# Shaping a minibinder against a Psychrobacter DUF4194 protein

The surface covered by this binder is mostly helical, a stretch of hydrophobic side chains bordered by charged ones. It belongs to a DUF4194 domain-containing protein from an unclassified Psychrobacter. All structures and binding effects described here were computed, not measured.

Target sequence: MVDMYKSVEIYNHLMNGRIINRERLGSHGEFETEALFSEIMDNLGDYKNQYAMSGFSLIANADYVYIIKGQAHDMAKTDIAMKAYCLLLLLGKYITSHNYRLEKLSVANGGLSLAEFNKIQAMPETKEILERANMGEDLFKSIKSILVERHIMYVHPITQNYLLSNSGKAFFEELMADFSAEIELS

Starting binder, 88 residues: MLYEEIIEKLEETKDMDSEEAKESLKEIAKEVKEFAKDAKEIGEEGKKDFFELLVIALKIALKVIEEDKDKDLFDLFIEIIRLLMKNR

A model of the two together, with the target as the first chain:
């Protein structure tokens, strides 16, 4: 049965363009279950109907929930999503170029420091990619306004390092799975 | 060399129509996945991870072209992939 107080809180997050992830960072920097995600998944039909009546598609999987306007189209079609992909690819390039494992971005004692964002800013391709994607020259400003604001990344409350949320991690994991299945069957 | 061949195919893809570009990107993704498998077999985890990142970028470009998206947006992701490879 839908919890009406949680329903209002969910609405405020989703309508402000935030993804509701399965986990959030607790005050001591540990990942903990997000009660709002559990509420949606336990009442998924009701939440899908609520947002459909308002002209939105609620998209949910095992790791995160978001809404899109109109029919259930892929988030990849929006200008904000394209910018997020460009930023995440830059982070991935930094990680792979420095012999880190991609898991560095998502473990609680990992993430990226401000110093590491300065290194990413200095990569030869960063300025051109930001310009072509209609973002400002300041990588870190875009990371905050696009990835952190939408809960694709979190800021660790103690280390101040930047970590992937469940949805940010899914970028690196779920897209790979779709390609593998498609190629093998063709 | 492997990287140079893929960069050339990506340059050619920019001039293709949407149906040809889809098939070209699918072929490139298949080759890159094989390179990731080869890198894993010889213990080169850094190369494997980089090739997997390239597959992700190719998936994005495919999504853009499949939805009849703006040609400029498609060219953006092709250029991003090329830049990621050239500055490796």
């Amino acid at each position: 049965m839908v919890d009406m107080y949680k329903s209002v809180e969910i609405y405020n997050h989703l309508m402000n363009g935030r993804i509701i992830n399965r986990e959030r960072l607790g005050s001591h920097g540990e990942f903990e279950t997000e009660a709002l995600f559990s509420e949606i998944m336990d009442n998924l039909g009701d939440y899908k109907n609520q947002y459909a009546m308002s002209g939105f598609s609620l998209i949910a999987n095992a790791d995160y929930v978001y809404i899109i306007k109109g029919q259930a189209h892929d988030m990849a079609k929006t200008d904000i999503a394209m910018k997020a992909y460009c930023l995440l690819l830059l982070l991935g390039k930094y990680i792979t170029s420095h012999n880190y494992r991609l898991e560095k971005l998502s473990v609680a004692n990992g993430g990226l420091s401000l110093a590491e964002f300065n290194k990413i800013q200095a990569m030869p391709e960063t300025k051109e990619i930001l310009e072509r994607a209609n973002m400002g020259e300041d990588l870190f400003k875009s990371i905050k306004s696009i990835l952190v604001e939408r809960h694709i990344m979190y800021v660790h409350p103690i280390t101040q390092n930047y970590l992937l949320s469940n949805s940010g991690k899914a970028f690196f994991e779920e897209l790979m799975a779709d390609f593998s299945a498609e190629i093998e069957l063709s | 060399m492997l990287y140079e061949e893929i960069i050339e195919k990506l340059e050619e893809t920019k001039d293709m129509d949407s149906e040809e570009a889809k098939e070209s990107l699918k072929e490139i993704a298949k080759e890159v996945k094989e390179f990731a498998k080869d890198a894993k077999e010889i213990g080169e985890e850094g190369k494997k991870d980089f090739f997997e990142l390239l597959v992700i970028a190719l998936k994005i470009a495919l999504k853009v072209i499949e939805e009849d998206k703006d040609k400029d947006l498609f060219d953006l992701f092709i250029e991003i992939i090329r830049l990621l490879m050239k500055n490796r």

Binder helix 2 lay near target F179, helix 3 crossed target L89, F172 and L175, and helix 4 reached from target M82 to I129 and K93. Each trial altered the best design so far, the incumbent, and was judged against it. Substitutions were carried forward only where stated.

## Helix 3 and its neighbours

Trial 1 made I60Y/E67Y/I80F. Binder I60 had rested on target Y85 and F171, E67 had grazed target K77, and I80 had met target C86 and I129. In the model, these substitutions lowered affinity greatly. The binder adopted a different pose, with none of the new residues in steady contact. The aromatic rings may have been too bulky for the isoleucine sites.

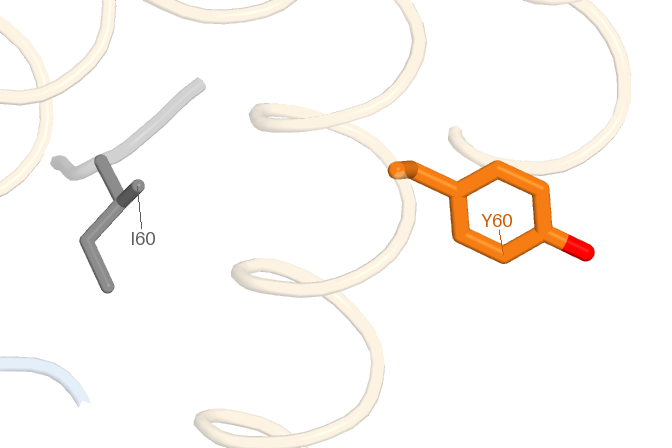
I60Y, with the old binder laid onto the new pose, the old side chain gray and the new orange; target residues, elsewhere blue, are too distant to draw. Only one of the repeated predictions is pictured each time, with dashes for its possible hydrogen bonds; some don't hold up in repeat predictions, and the text doesn't count them.

Trial 2 made K59Y/K63L/F77V. Binder K59 had lain against target L175, D178 and F179, hydrogen-bonding to the L175 backbone; K63 had brushed target A76, and F77 had covered target M82, Y85 and C86. The predicted annotation was affinity-reducing. Y59 kept the packing without the hydrogen bond, while L63 only skimmed target L175 and V77 target M82. Losing the broad phenylalanine contact was one plausible cost.

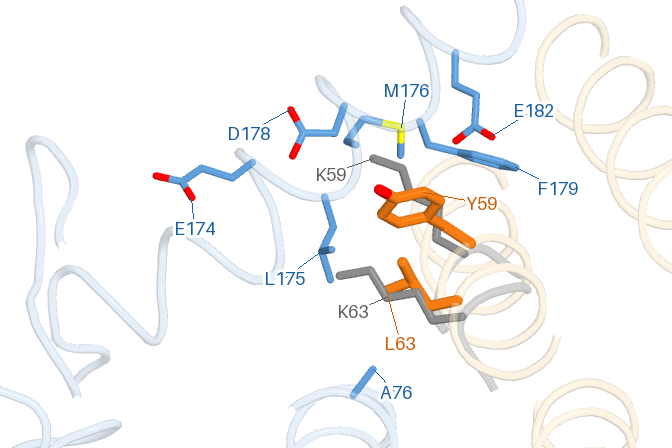
K59Y and K63L, with target A76, L175, D178 and F179.

Trial 3 made F50Y/R88L. Binder F50 had leaned on target K93 and T96, and loop residue R88 had just reached that lysine. Introduced into the binder, the pair gave a predicted affinity that was compromised. Y50 retained only target T96, L88 had no lasting contact, and binder E79 left target R132, suggesting a thinner interface.

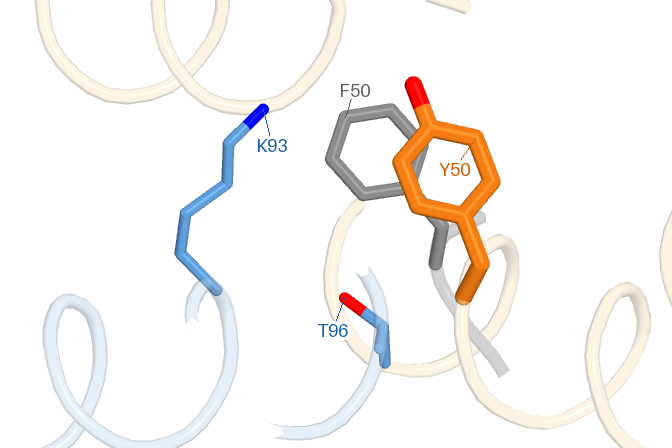
F50Y, with target K93 and T96.

Trial 4 made K59N alone, replacing the lysine beside target L175, D178 and F179. As for an effect on affinity, essentially none was expected. Asparagine preserved the backbone hydrogen bond and the packing on target L175 and F179, so the positive charge and the D178 contact appeared dispensable.

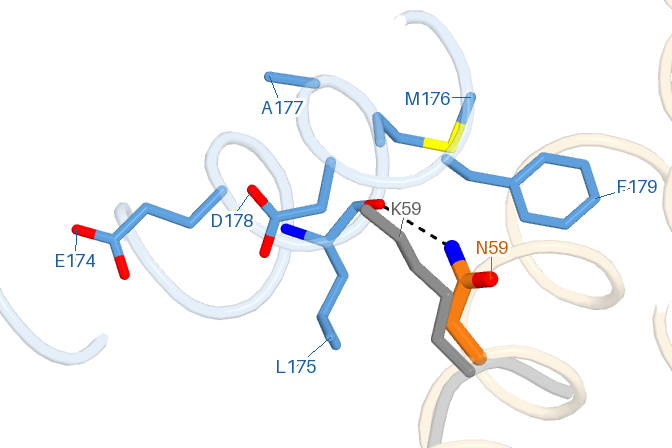
K59N, with target L175, D178 and F179.

Trial 5 made E52R/I65L in helix 3. Binder E52 had touched target M176, whereas I65 had no stable partner on the target. The model's output was improved binding, and this became the incumbent. R52 sat near the like charge of target R101, and L65 remained out of contact. Binder R88 gained a hydrogen bond to the target T96 backbone, but K59 lost its own to target L175. These contacts did not readily explain the gain.

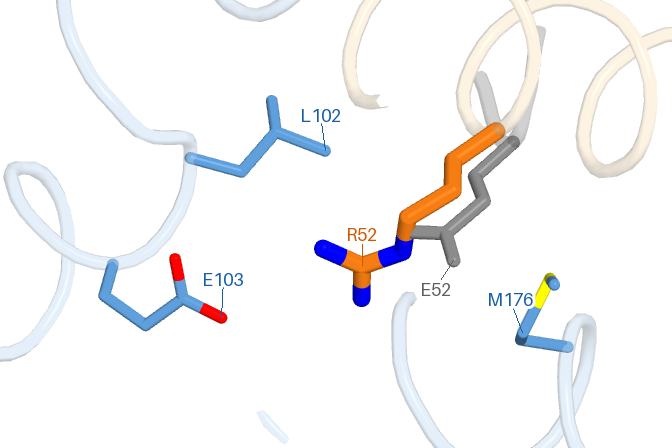
E52R, with target L102, E103 and M176.

## Helix 4 and the patch around target F179

Trial 6 made K48P/L76P/E79R. Binder K48 had been near target R101, L76 against target R132 and A133, and E79 against target R132, close to E128. When binding was modelled, the result was a large loss relative to the incumbent. R79 formed a salt bridge with target E128 but remained beside the positive R132, and neither proline held a contact. Proline lacks the backbone hydrogen that helices use for hydrogen bonding, so both helices were probably disturbed.

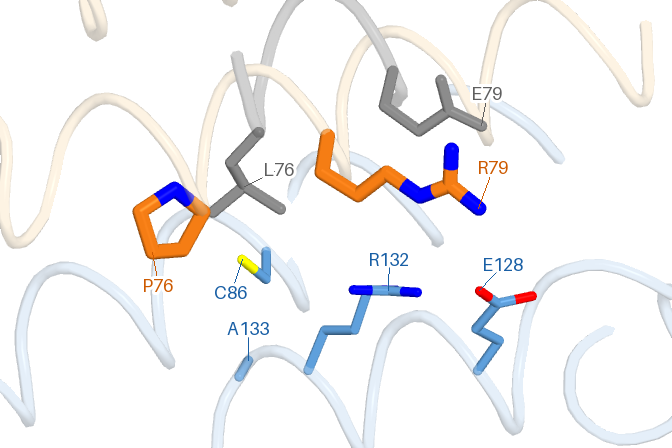
E79R and L76P, with target E128, R132 and A133.

Trial 7 made A29L/L84Y. Binder A29, in helix 2, had sat against target F179, and L84, in helix 4, had packed and hydrogen-bonded with target K93. The pair lowered the computed affinity. Y84 kept those interactions and added target L89, but binder L53 lost that same partner and L29 held no contact. The larger side chains may have crowded closely fitted sites.

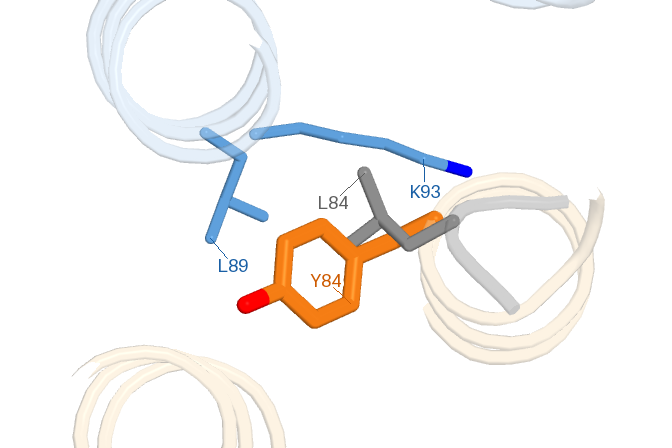
L84Y, with target L89 and K93.

Trial 8 made K59L, where the lysine still touched target L175, D178 and F179. The prediction marked it as affinity-enhancing, and it joined the incumbent. Leucine lay on target L175 and F179, while binder A29 picked up target I183 and binder K63 settled against target A76. A nonpolar side chain probably suited these hydrophobic neighbours better than lysine or asparagine had.

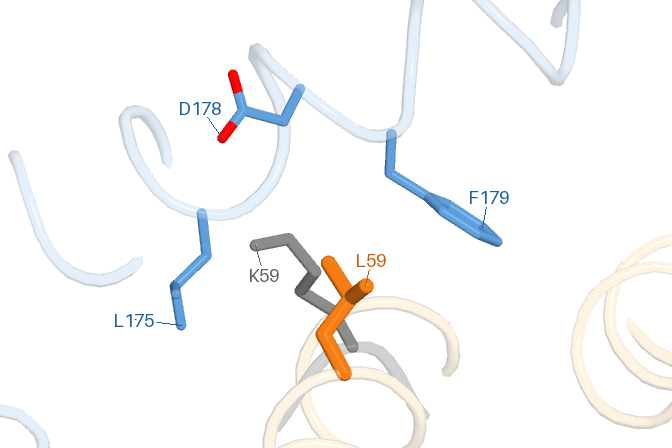
K59L, with target L175, D178 and F179.

Trial 9 made F51L/E67Q/L83D. Binder F51 had contacted target I183, E67 had formed a salt bridge with target K77, and L83 had rested on target K93 and E125. Together the substitutions gave a modelled affinity that was severely compromised. The pose shifted, L51 moved to target M176, and Q67 disengaged. D83 made a salt bridge with target K93, which may have been poor compensation for the lost bridge and nonpolar packing.

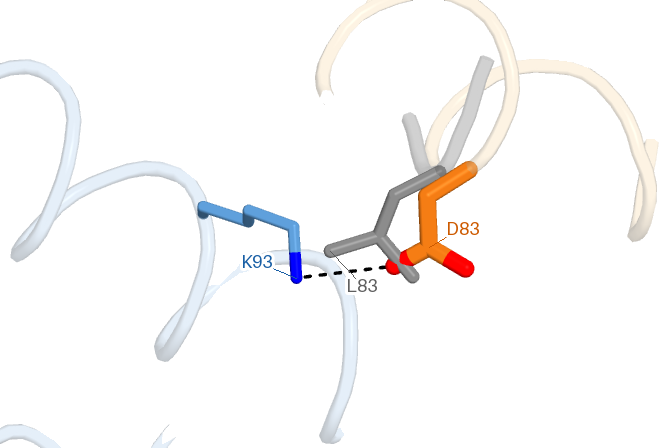
L83D, with target K93 and the old binder laid onto the new pose.

Trial 10 made E45F/F51Y/L59Q, all in helix 3. The old residues had touched, respectively, target R101, I183, and the L175 and F179 pair. The expected effect on affinity was negligible, and the incumbent stayed. None of the replacements held a contact, but in a shifted pose binder F50, L53 and N87 engaged target K93. Those gains may have masked the cost of losing the leucine.

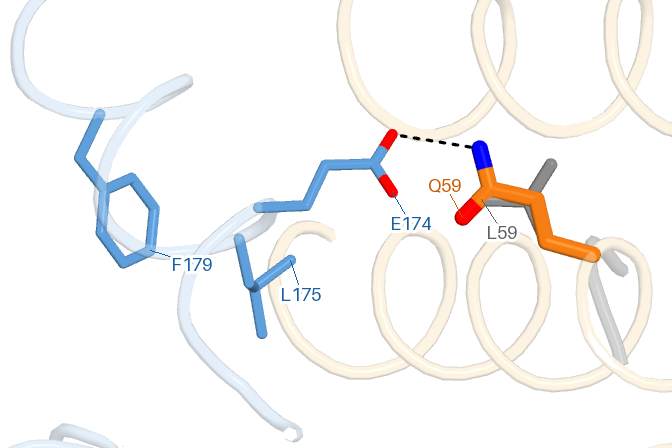
L59Q, with target E174, L175 and F179.

Trial 11 made K33R/L59F/L84V. Binder K33 had met target E184, L59 target L175 and F179, and L84 target K93. The model returned strongly impaired binding. R33 only brushed target I183, F59 kept the leucine's partners, and V84 held target K93 through a backbone hydrogen bond alone. Valine may have been too short or phenylalanine too large, but the trial could not separate the causes.

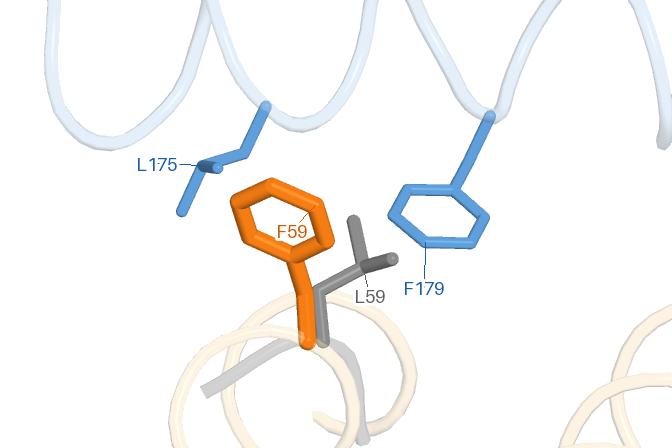
L59F, with target L175 and F179.

Trial 12 made R52E/D72L/L83M. Binder R52 had by then settled on target M176, D72 had skimmed target R132, and L83 had lain on target K93 and E125. Computed binding showed a gain over the incumbent, and all three substitutions were kept. E52 and L72 matched their predecessors' contacts, whereas M83 extended to target L90 and I129 as well. Elsewhere, binder K30 came against target F179 and I183. Methionine's flexible reach was a plausible contributor, though it was never tested alone.

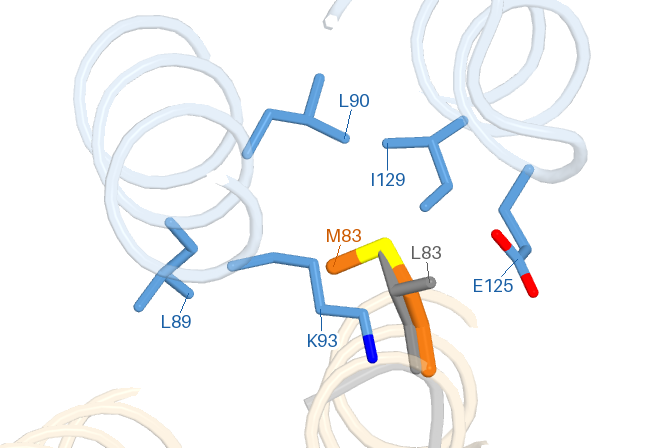
L83M, with target L90, K93, E125 and I129.

## The flanks, along helices 2 and 3

Trial 13 made G46D/F50L/E67Q. Binder G46 had made no regular contact, F50 had rested on target T96, and E67 had lain against target K77, near D74. These substitutions sharply lowered the predicted affinity. The pose shifted, leaving D46 and Q67 without partners and L50 scarcely reaching target M176. Both trials containing E67Q, like both that changed F50, had fared poorly, although other substitutions always came along.

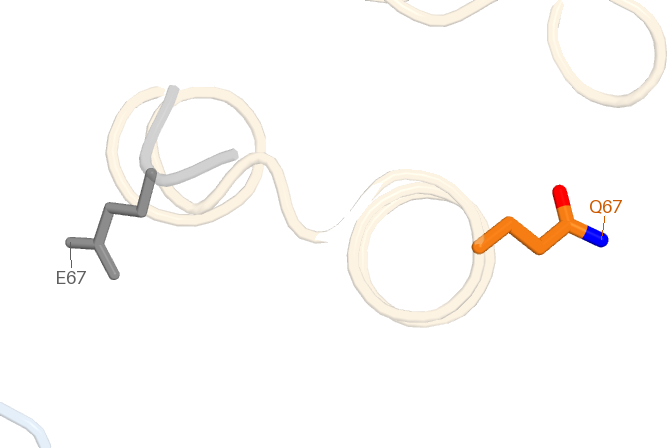
E67Q, with the old binder laid onto the new pose and no target residue near enough to draw.

Trial 14 made K30A, shortening the helix 2 lysine that lay across target F179 and I183. The computed annotation was strongly affinity-reducing. Alanine kept neither contact, and binder D49 stopped packing against target R101. The lysine's long hydrocarbon stem had probably served as a hydrophobic surface, a role easily overlooked in a charged residue.

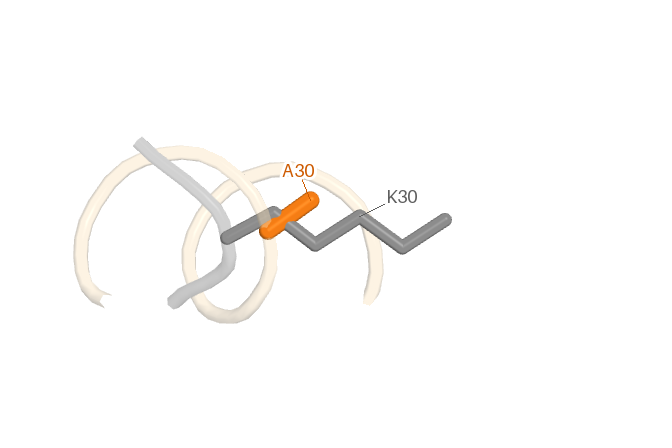
K30A, with the old binder laid onto the new pose and no target residue within drawing range.

Trial 15 made V64A in helix 3, where valine had touched target M82. Introduced alone, it gave a predicted affinity that was heavily compromised. Alanine no longer reached the methionine, and far away binder K30 lost target F179. The valine's modest contact may have helped to seat the whole binder.

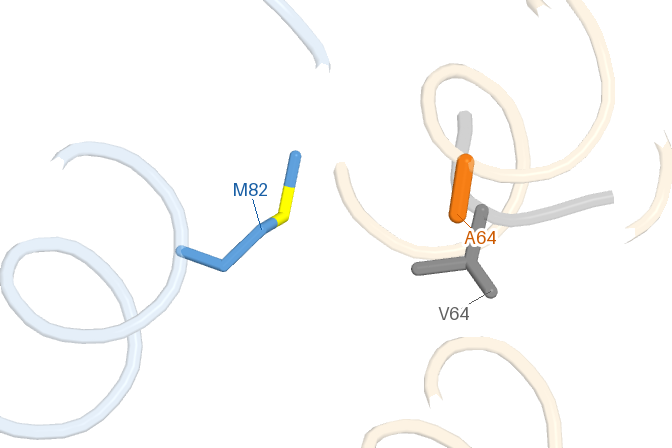
V64A, with target M82.

## The interface as a whole

The best design was the one from trial 12, which carried K59L/I65L/D72L/L83M, with position 52 back at its original glutamate. It was predicted to bind far better than the starting design, and its interface was modelled with confidence.

Final binder: MLYEEIIEKLEETKDMDSEEAKESLKEIAKEVKEFAKDAKEIGEEGKKDFFELLVIALLIALKVLEEDKDKLLFDLFIEIIRMLMKNR

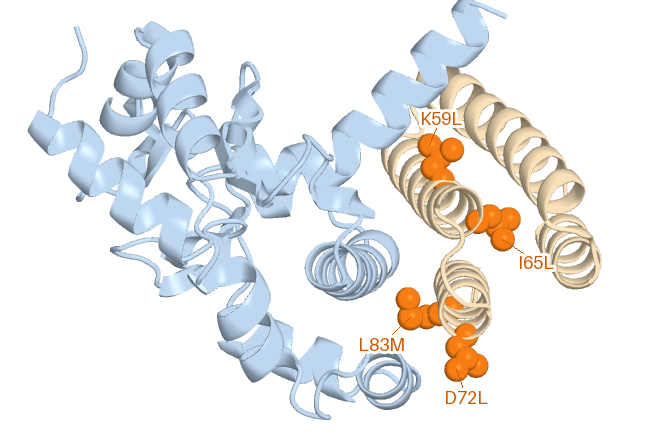
The final complex, with the target pale blue, the binder pale orange, and side chains that differ from the start as orange spheres.

The predictions favored a hydrophobic centre, with binder L53, I60, F77 and I80 gathered around target L89, though none of these was varied alone. The firmest evidence came from single substitutions in the binder: leucine over lysine at 59, against target L175 and F179; a long lysine over alanine at 30, across target F179 and I183; and valine over alanine at 64, on target M82.

More tentatively, they favored methionine at binder position 83, reaching target L90 and I129, and retaining binder F50, E67 and L84. Changes to avoid, all inferred from combined substitutions, were prolines within the binder's helices, aromatic rings at 60 and 80, added bulk at 29, a small side chain at 77 and aspartate at 83. New salt bridges did not rescue predicted binding when nonpolar packing was lost alongside them.